Client: What surface does the binder cover on this HTH LytTR-type domain-containing protein?

Consultant: A mostly helical surface with adjoining loops, mixing hydrophobic and charged side chains. The complexes are modelled and the outcomes are predicted from them, so neither is measured.

Client: The target sequence is: MRSPIQLQRVGKRAIKLLLFIDRERAHEPGELALDLLKPIEPERLERALDKIERFAGLARTDVRALAKQLAAELAPDRRLERIASRVGERTTVLDVARISHYSSKDKLTFAVVNGHEHVIDFTLAELEARLDPRRFTRIHRGTIVNNTFVQELYPGVDGVLVRLKDEKKTELSVARDRVRELKERLGI

The starting minibinder, 66 residues long, is: SEEVERSARRFRRLVRRGASVDEARFALIVFLNTLADADFDEADPRRYFRMIKRALRLFARYKAAQ

Is R to A at position 57 of the binder a favourable replacement?

Consultant: No, it is predicted to be strongly unfavourable. In helix 3, R57 lies against target E46 and forms a salt bridge with it. Alanine has neither the reach nor the charge, which may explain why no reliable complex emerges. The starting design remains the current lead, the base for the next step.

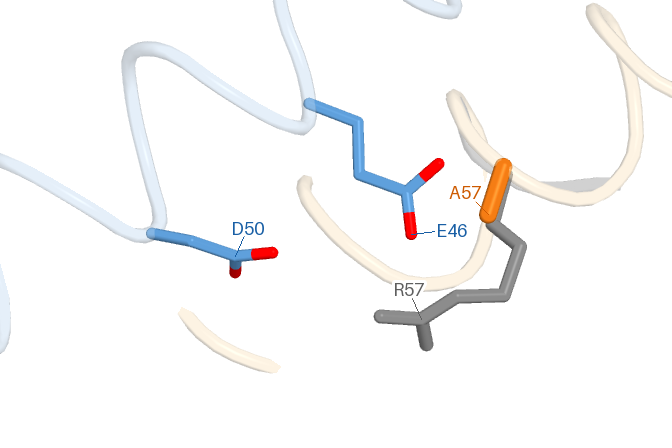
R to A at position 57, overlaid on the earlier pose, with the old side chain gray, the new one orange, and target E46 and D50 blue. Only one of the repeated predictions is pictured each time, with dashes for its possible hydrogen bonds; the text goes by what most predictions agree on, which may be fewer bonds.

Client: Does D to N at position 37 damage the interface?

Consultant: No, it is predicted to benefit binding, and this becomes the current lead. D37, in helix 2, forms salt bridges with target R138 and R178 but sits near the negative E128. Neutral asparagine hydrogen-bonds to E128 and R178 and rests against R138, so relief of repulsion probably outweighs the lost bridges. Binder R25 and K63 also gain contacts.

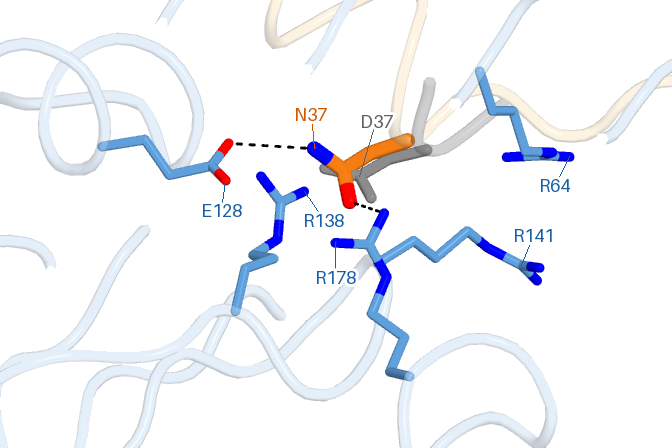
D to N at position 37, with target E128, R138 and R178.

Client: Does L to F at position 28 sacrifice binding strength?

Consultant: Yes, predicted strength falls sharply, so leucine stays. L28, in helix 2, sits against target L74, and with phenylalanine the binder cannot be placed reliably. The ring may be too bulky here.

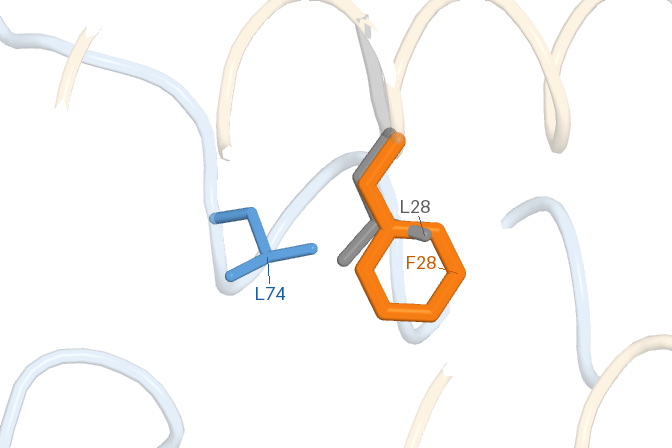
L to F at position 28, overlaid on the earlier pose beside target L74.

Client: Would R to H at position 10 with V to T at position 30 be preferred over the current lead?

Consultant: No, the current lead is predicted to bind far better. There, R10 in helix 1 makes no consistent target contact, while V30 in helix 2 leans on target E126. The variant has no dependable pose. That casts suspicion on the more polar threonine, but the replacements are not separated.

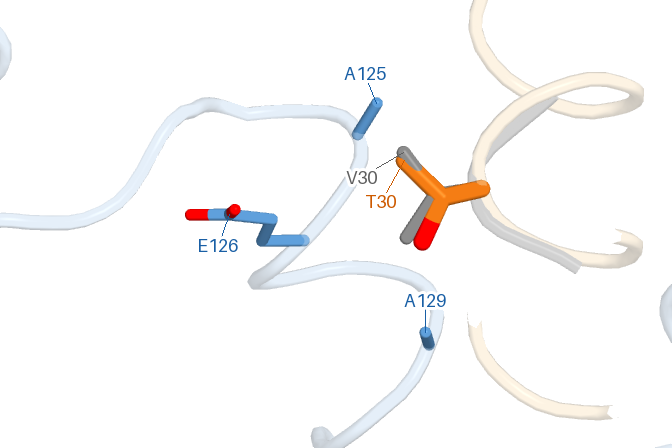
V to T at position 30, overlaid on the earlier pose near target A125, E126 and A129.

Client: Is D to A at position 41 favourable?

Consultant: It is predicted to be neutral, and is not kept. Either side chain in this binder loop only grazes target R60, so the charge seems dispensable. Binder F40 gains a backbone hydrogen bond, while R25 and L56 lose some packing.

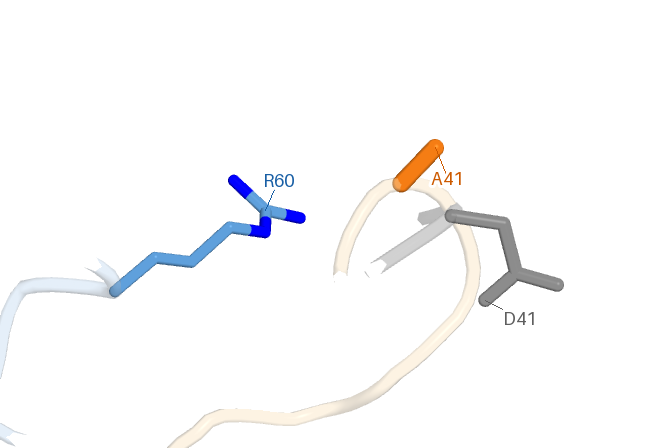
D to A at position 41, with target R60.

Client: Can you tell me whether I to T at position 29 with Y to F at position 48 damages the interface?

Consultant: It is expected to benefit binding, and both replacements join the current lead. In helix 2, I29 touches target L74 and A129, whereas the smaller threonine touches A71 and A129. Binder D39 also gains a salt bridge to target R141. Position 48, in helix 3, skims target V63 either way. This step alone cannot divide the credit.

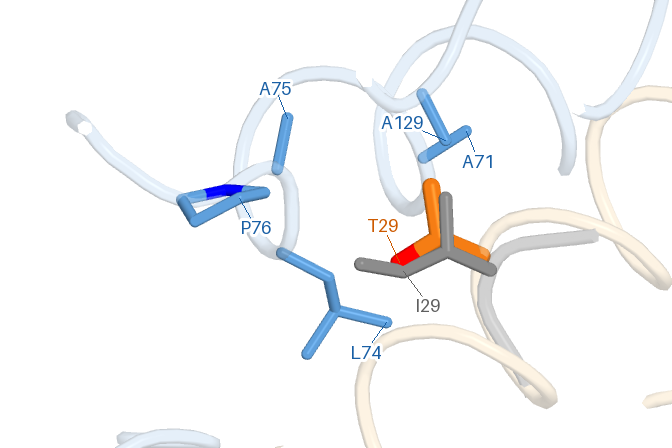
I to T at position 29, with target A71, L74 and A129.

Client: Does K to L at position 53 sacrifice strength?

Consultant: No, predicted strength is preserved, though the current lead keeps lysine. Leucine retains this helix 3 contact with target L49 but gives up salt bridges to D50 and E53, suggesting those add little overall. Binder F49 loses some packing and L35 gains some.

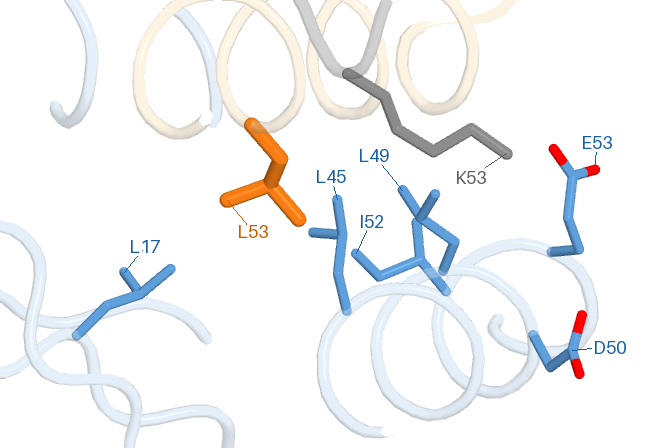
K to L at position 53, with target L49, D50 and E53.

Client: Would T to I at position 29 be preferred for engaging the target?

Consultant: No, the current lead binds better in the predictions. Isoleucine trades target A71 for L74 again, the bridge from binder D39 to target R141 disappears, and binder N33 and N37 lose packing. With F48 unchanged, this isolates a benefit from threonine, whose smaller size may let helix 2 seat better.

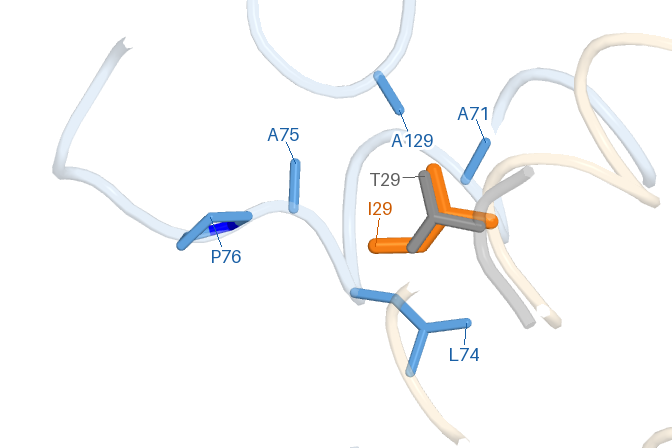
T to I at position 29, with target A71, L74 and A129.

Client: Could you say whether L to E at position 56 is favourable?

Consultant: It is computed to be highly unfavourable, and is dropped. L56, in helix 3, nestles against target L36 and L70, and glutamate leaves no convincing bound arrangement. Burying a charge among leucines is probably too costly.

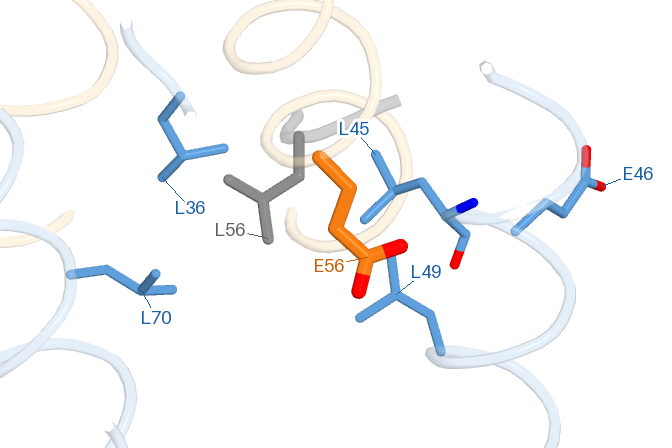
L to E at position 56, overlaid on the earlier pose near target L36, L49 and L70.

Client: Does L to Y at position 56 damage the interface?

Consultant: No, binding is expected to hold, although leucine stays. Tyrosine exchanges target L36 and L70 for P42, L45 and E46, and binder R57 and F59 gain contacts. The position seems to accept a larger, uncharged side chain that finds alternative packing.

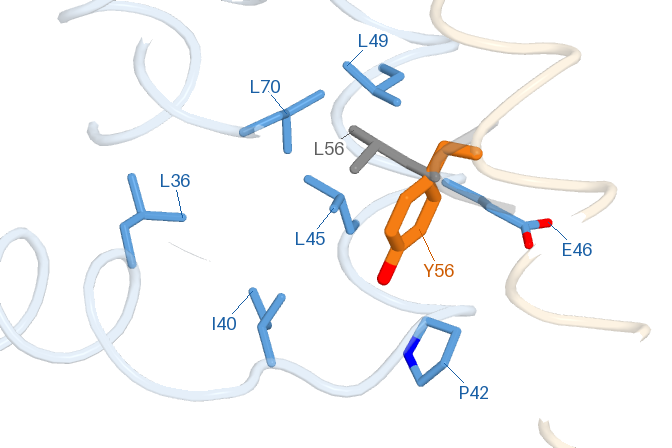
L to Y at position 56, with target L36, P42, L45, E46 and L70.

Client: Does F to K at position 59 sacrifice strength?

Consultant: Yes, the predicted loss is large, so phenylalanine stays. F59, in helix 3, only brushes target L36 and L74, and lysine still brushes L74, which hardly explains the result. Binder L32 and F40 lose packing while F48 and I52 gain some, so the effect may be indirect.

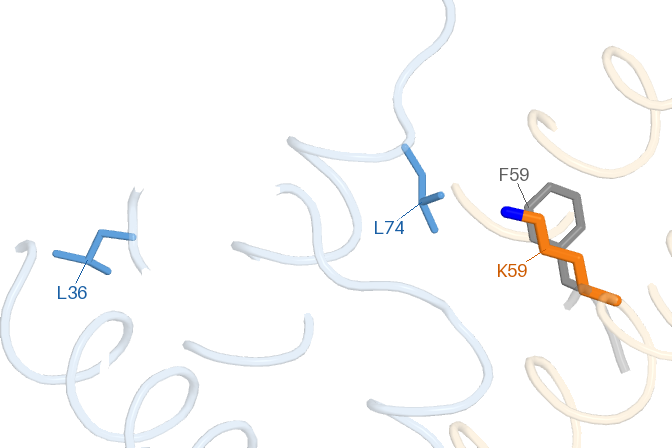
F to K at position 59, with target L36 and L74.

Client: Would R to L at position 25 be preferred over the current lead?

Consultant: No, the current lead is modelled as binding better. R25, in helix 2, touches target L74 and hydrogen-bonds to its backbone. Leucine contacts target L37 and L74, but its side chain cannot make that bond, a plausible cause. Binder D39 also loses its bridge to target R141.

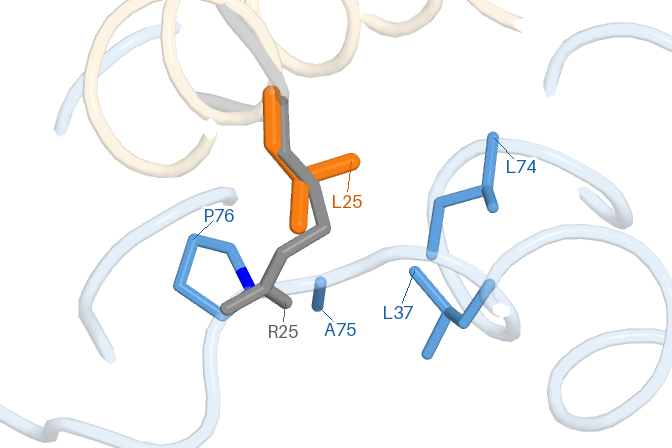
R to L at position 25, with target L37 and L74.

Client: Is F to M at position 40 a favourable change?

Consultant: It is predicted to be neither favourable nor harmful, so the current lead stands. From the binder's loop, F40 covers target R60, V63 and R64. Methionine loses V63, keeps the others and adds a backbone hydrogen bond to R60, so a flexible hydrophobic side chain apparently serves too.

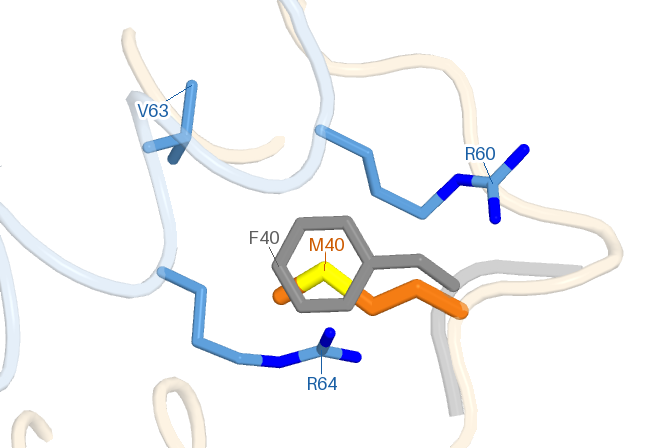
F to M at position 40, with target R60, V63 and R64.

Client: Does A to G at position 43 with F to S at position 48 damage the interface?

Consultant: Yes, predicted binding suffers, and neither is kept. Before and after, loop position 43 has no consistent target contact and position 48 only skims target V63. Elsewhere, binder N33 loses its hold on target A125, and F40 its contact with target V63. Added flexibility or lost bulk might loosen the binder, but neither replacement can be singled out.

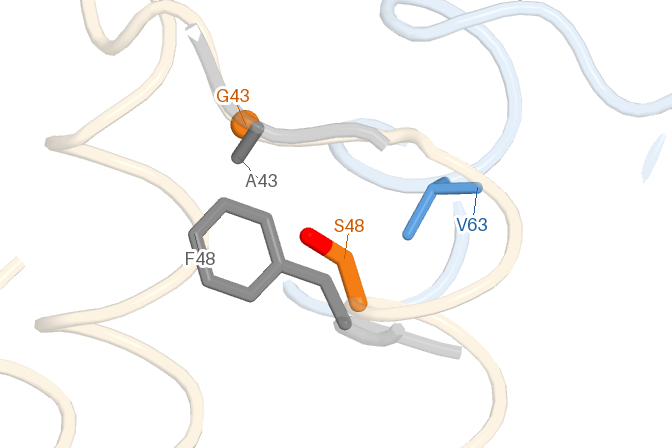
A to G at position 43 and F to S at position 48, with target V63.

Client: Does L to V at position 35 sacrifice strength?

Consultant: No, predicted strength improves, and valine enters the current lead. L35, in helix 2, makes only glancing contact with target V63, R64 and A67. Valine settles against A67, suggesting that the shorter side chain fits more snugly.

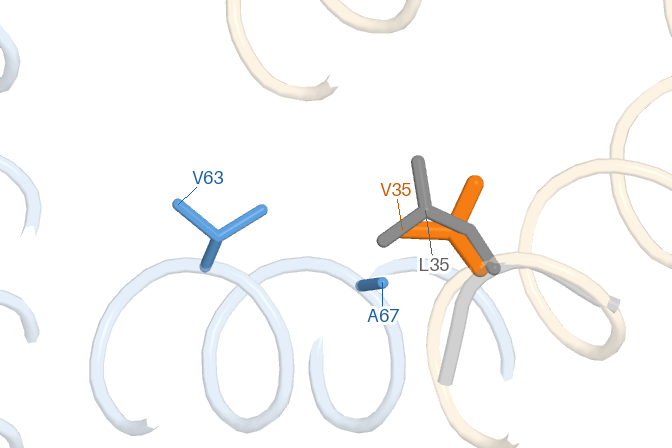
L to V at position 35, with target V63 and A67.

Client: Would F to K at position 49 with K to W at position 63 be preferred?

Consultant: No, the current lead is expected to bind better. Both lie in helix 3. F49 sits among target L49, I52, E53, L58 and L66, whereas lysine touches V63 and hydrogen-bonds to the backbone of L58, A59 and T61. Binder K63 bonds to the backbone of target L36, L37 and K38, whereas tryptophan rests on G11 and I40. The pose shifts, and either loss could be responsible.

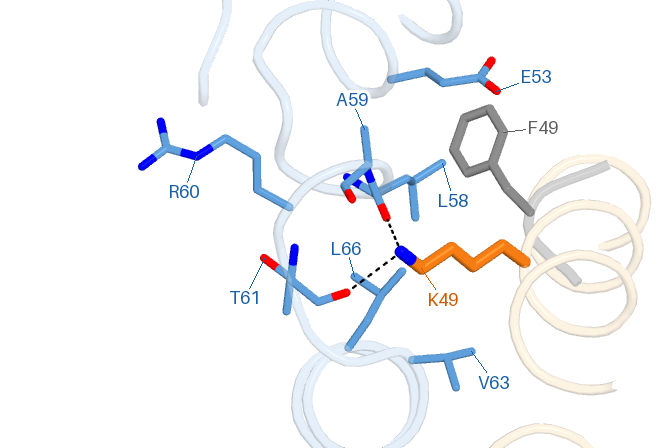
F to K at position 49, with target L58, A59, T61, V63 and L66.

Client: Is N to D at position 37 favourable?

Consultant: No, it is predicted to be very unfavourable, so asparagine stays. Aspartate swaps the hydrogen bonds to target E128 and R178 for salt bridges with R138 and R178, again putting negative charge beside E128. Binder N33 also loses contact with target A125. This supports the earlier inference about repulsion.

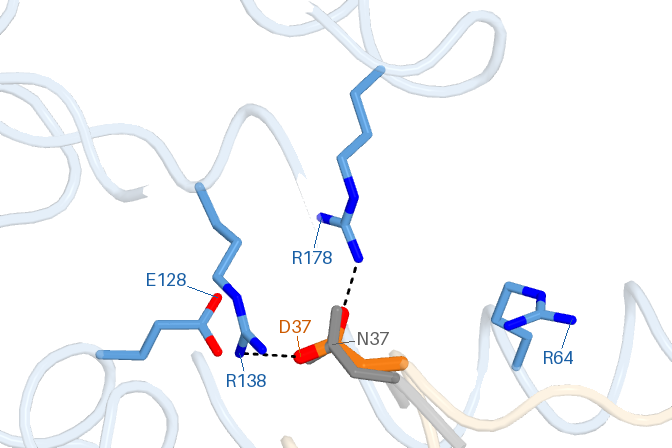
N to D at position 37, with target E128, R138 and R178.

Client: Which design comes out best overall?

Consultant: The one carrying I to T at position 29, L to V at position 35, D to N at position 37 and Y to F at position 48. It is predicted to bind far better than the start, with a confidently modelled interface.

Its sequence is: SEEVERSARRFRRLVRRGASVDEARFALTVFLNTVANADFDEADPRRFFRMIKRALRLFARYKAAQ

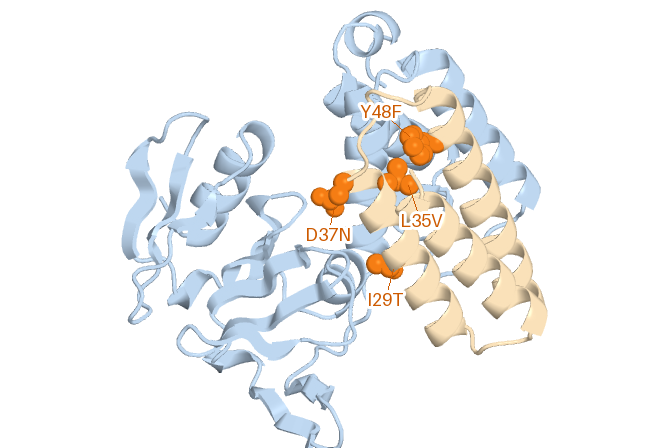
The whole final complex, with the target pale blue, the binder pale orange and side chains that differ from the start as orange spheres.

Client: What does this target want from a binder?

Consultant: The predictions favour an interface carried by helices 2 and 3 and their connecting loop. Along helix 2, they prefer compact T29 and V35 against target alanines, L28 against target L74, and R25 bonding to the target backbone. Position 37 does best with a neutral hydrogen-bonding side chain between target E128 and the nearby arginines.

Further along the binder, they favour hydrophobic or aromatic side chains at 40, 56 and 59, with some latitude at 40 and 56, and R57 paired with target E46. Binder V30, F49 and K63 look worth keeping, though that evidence comes from paired replacements, and the charges at 41 and 53 appear optional. They argue against aspartate at 37, extra bulk at 28, 29 or 35, removing arginine from 25 or 57, and introducing charge at 56 or 59.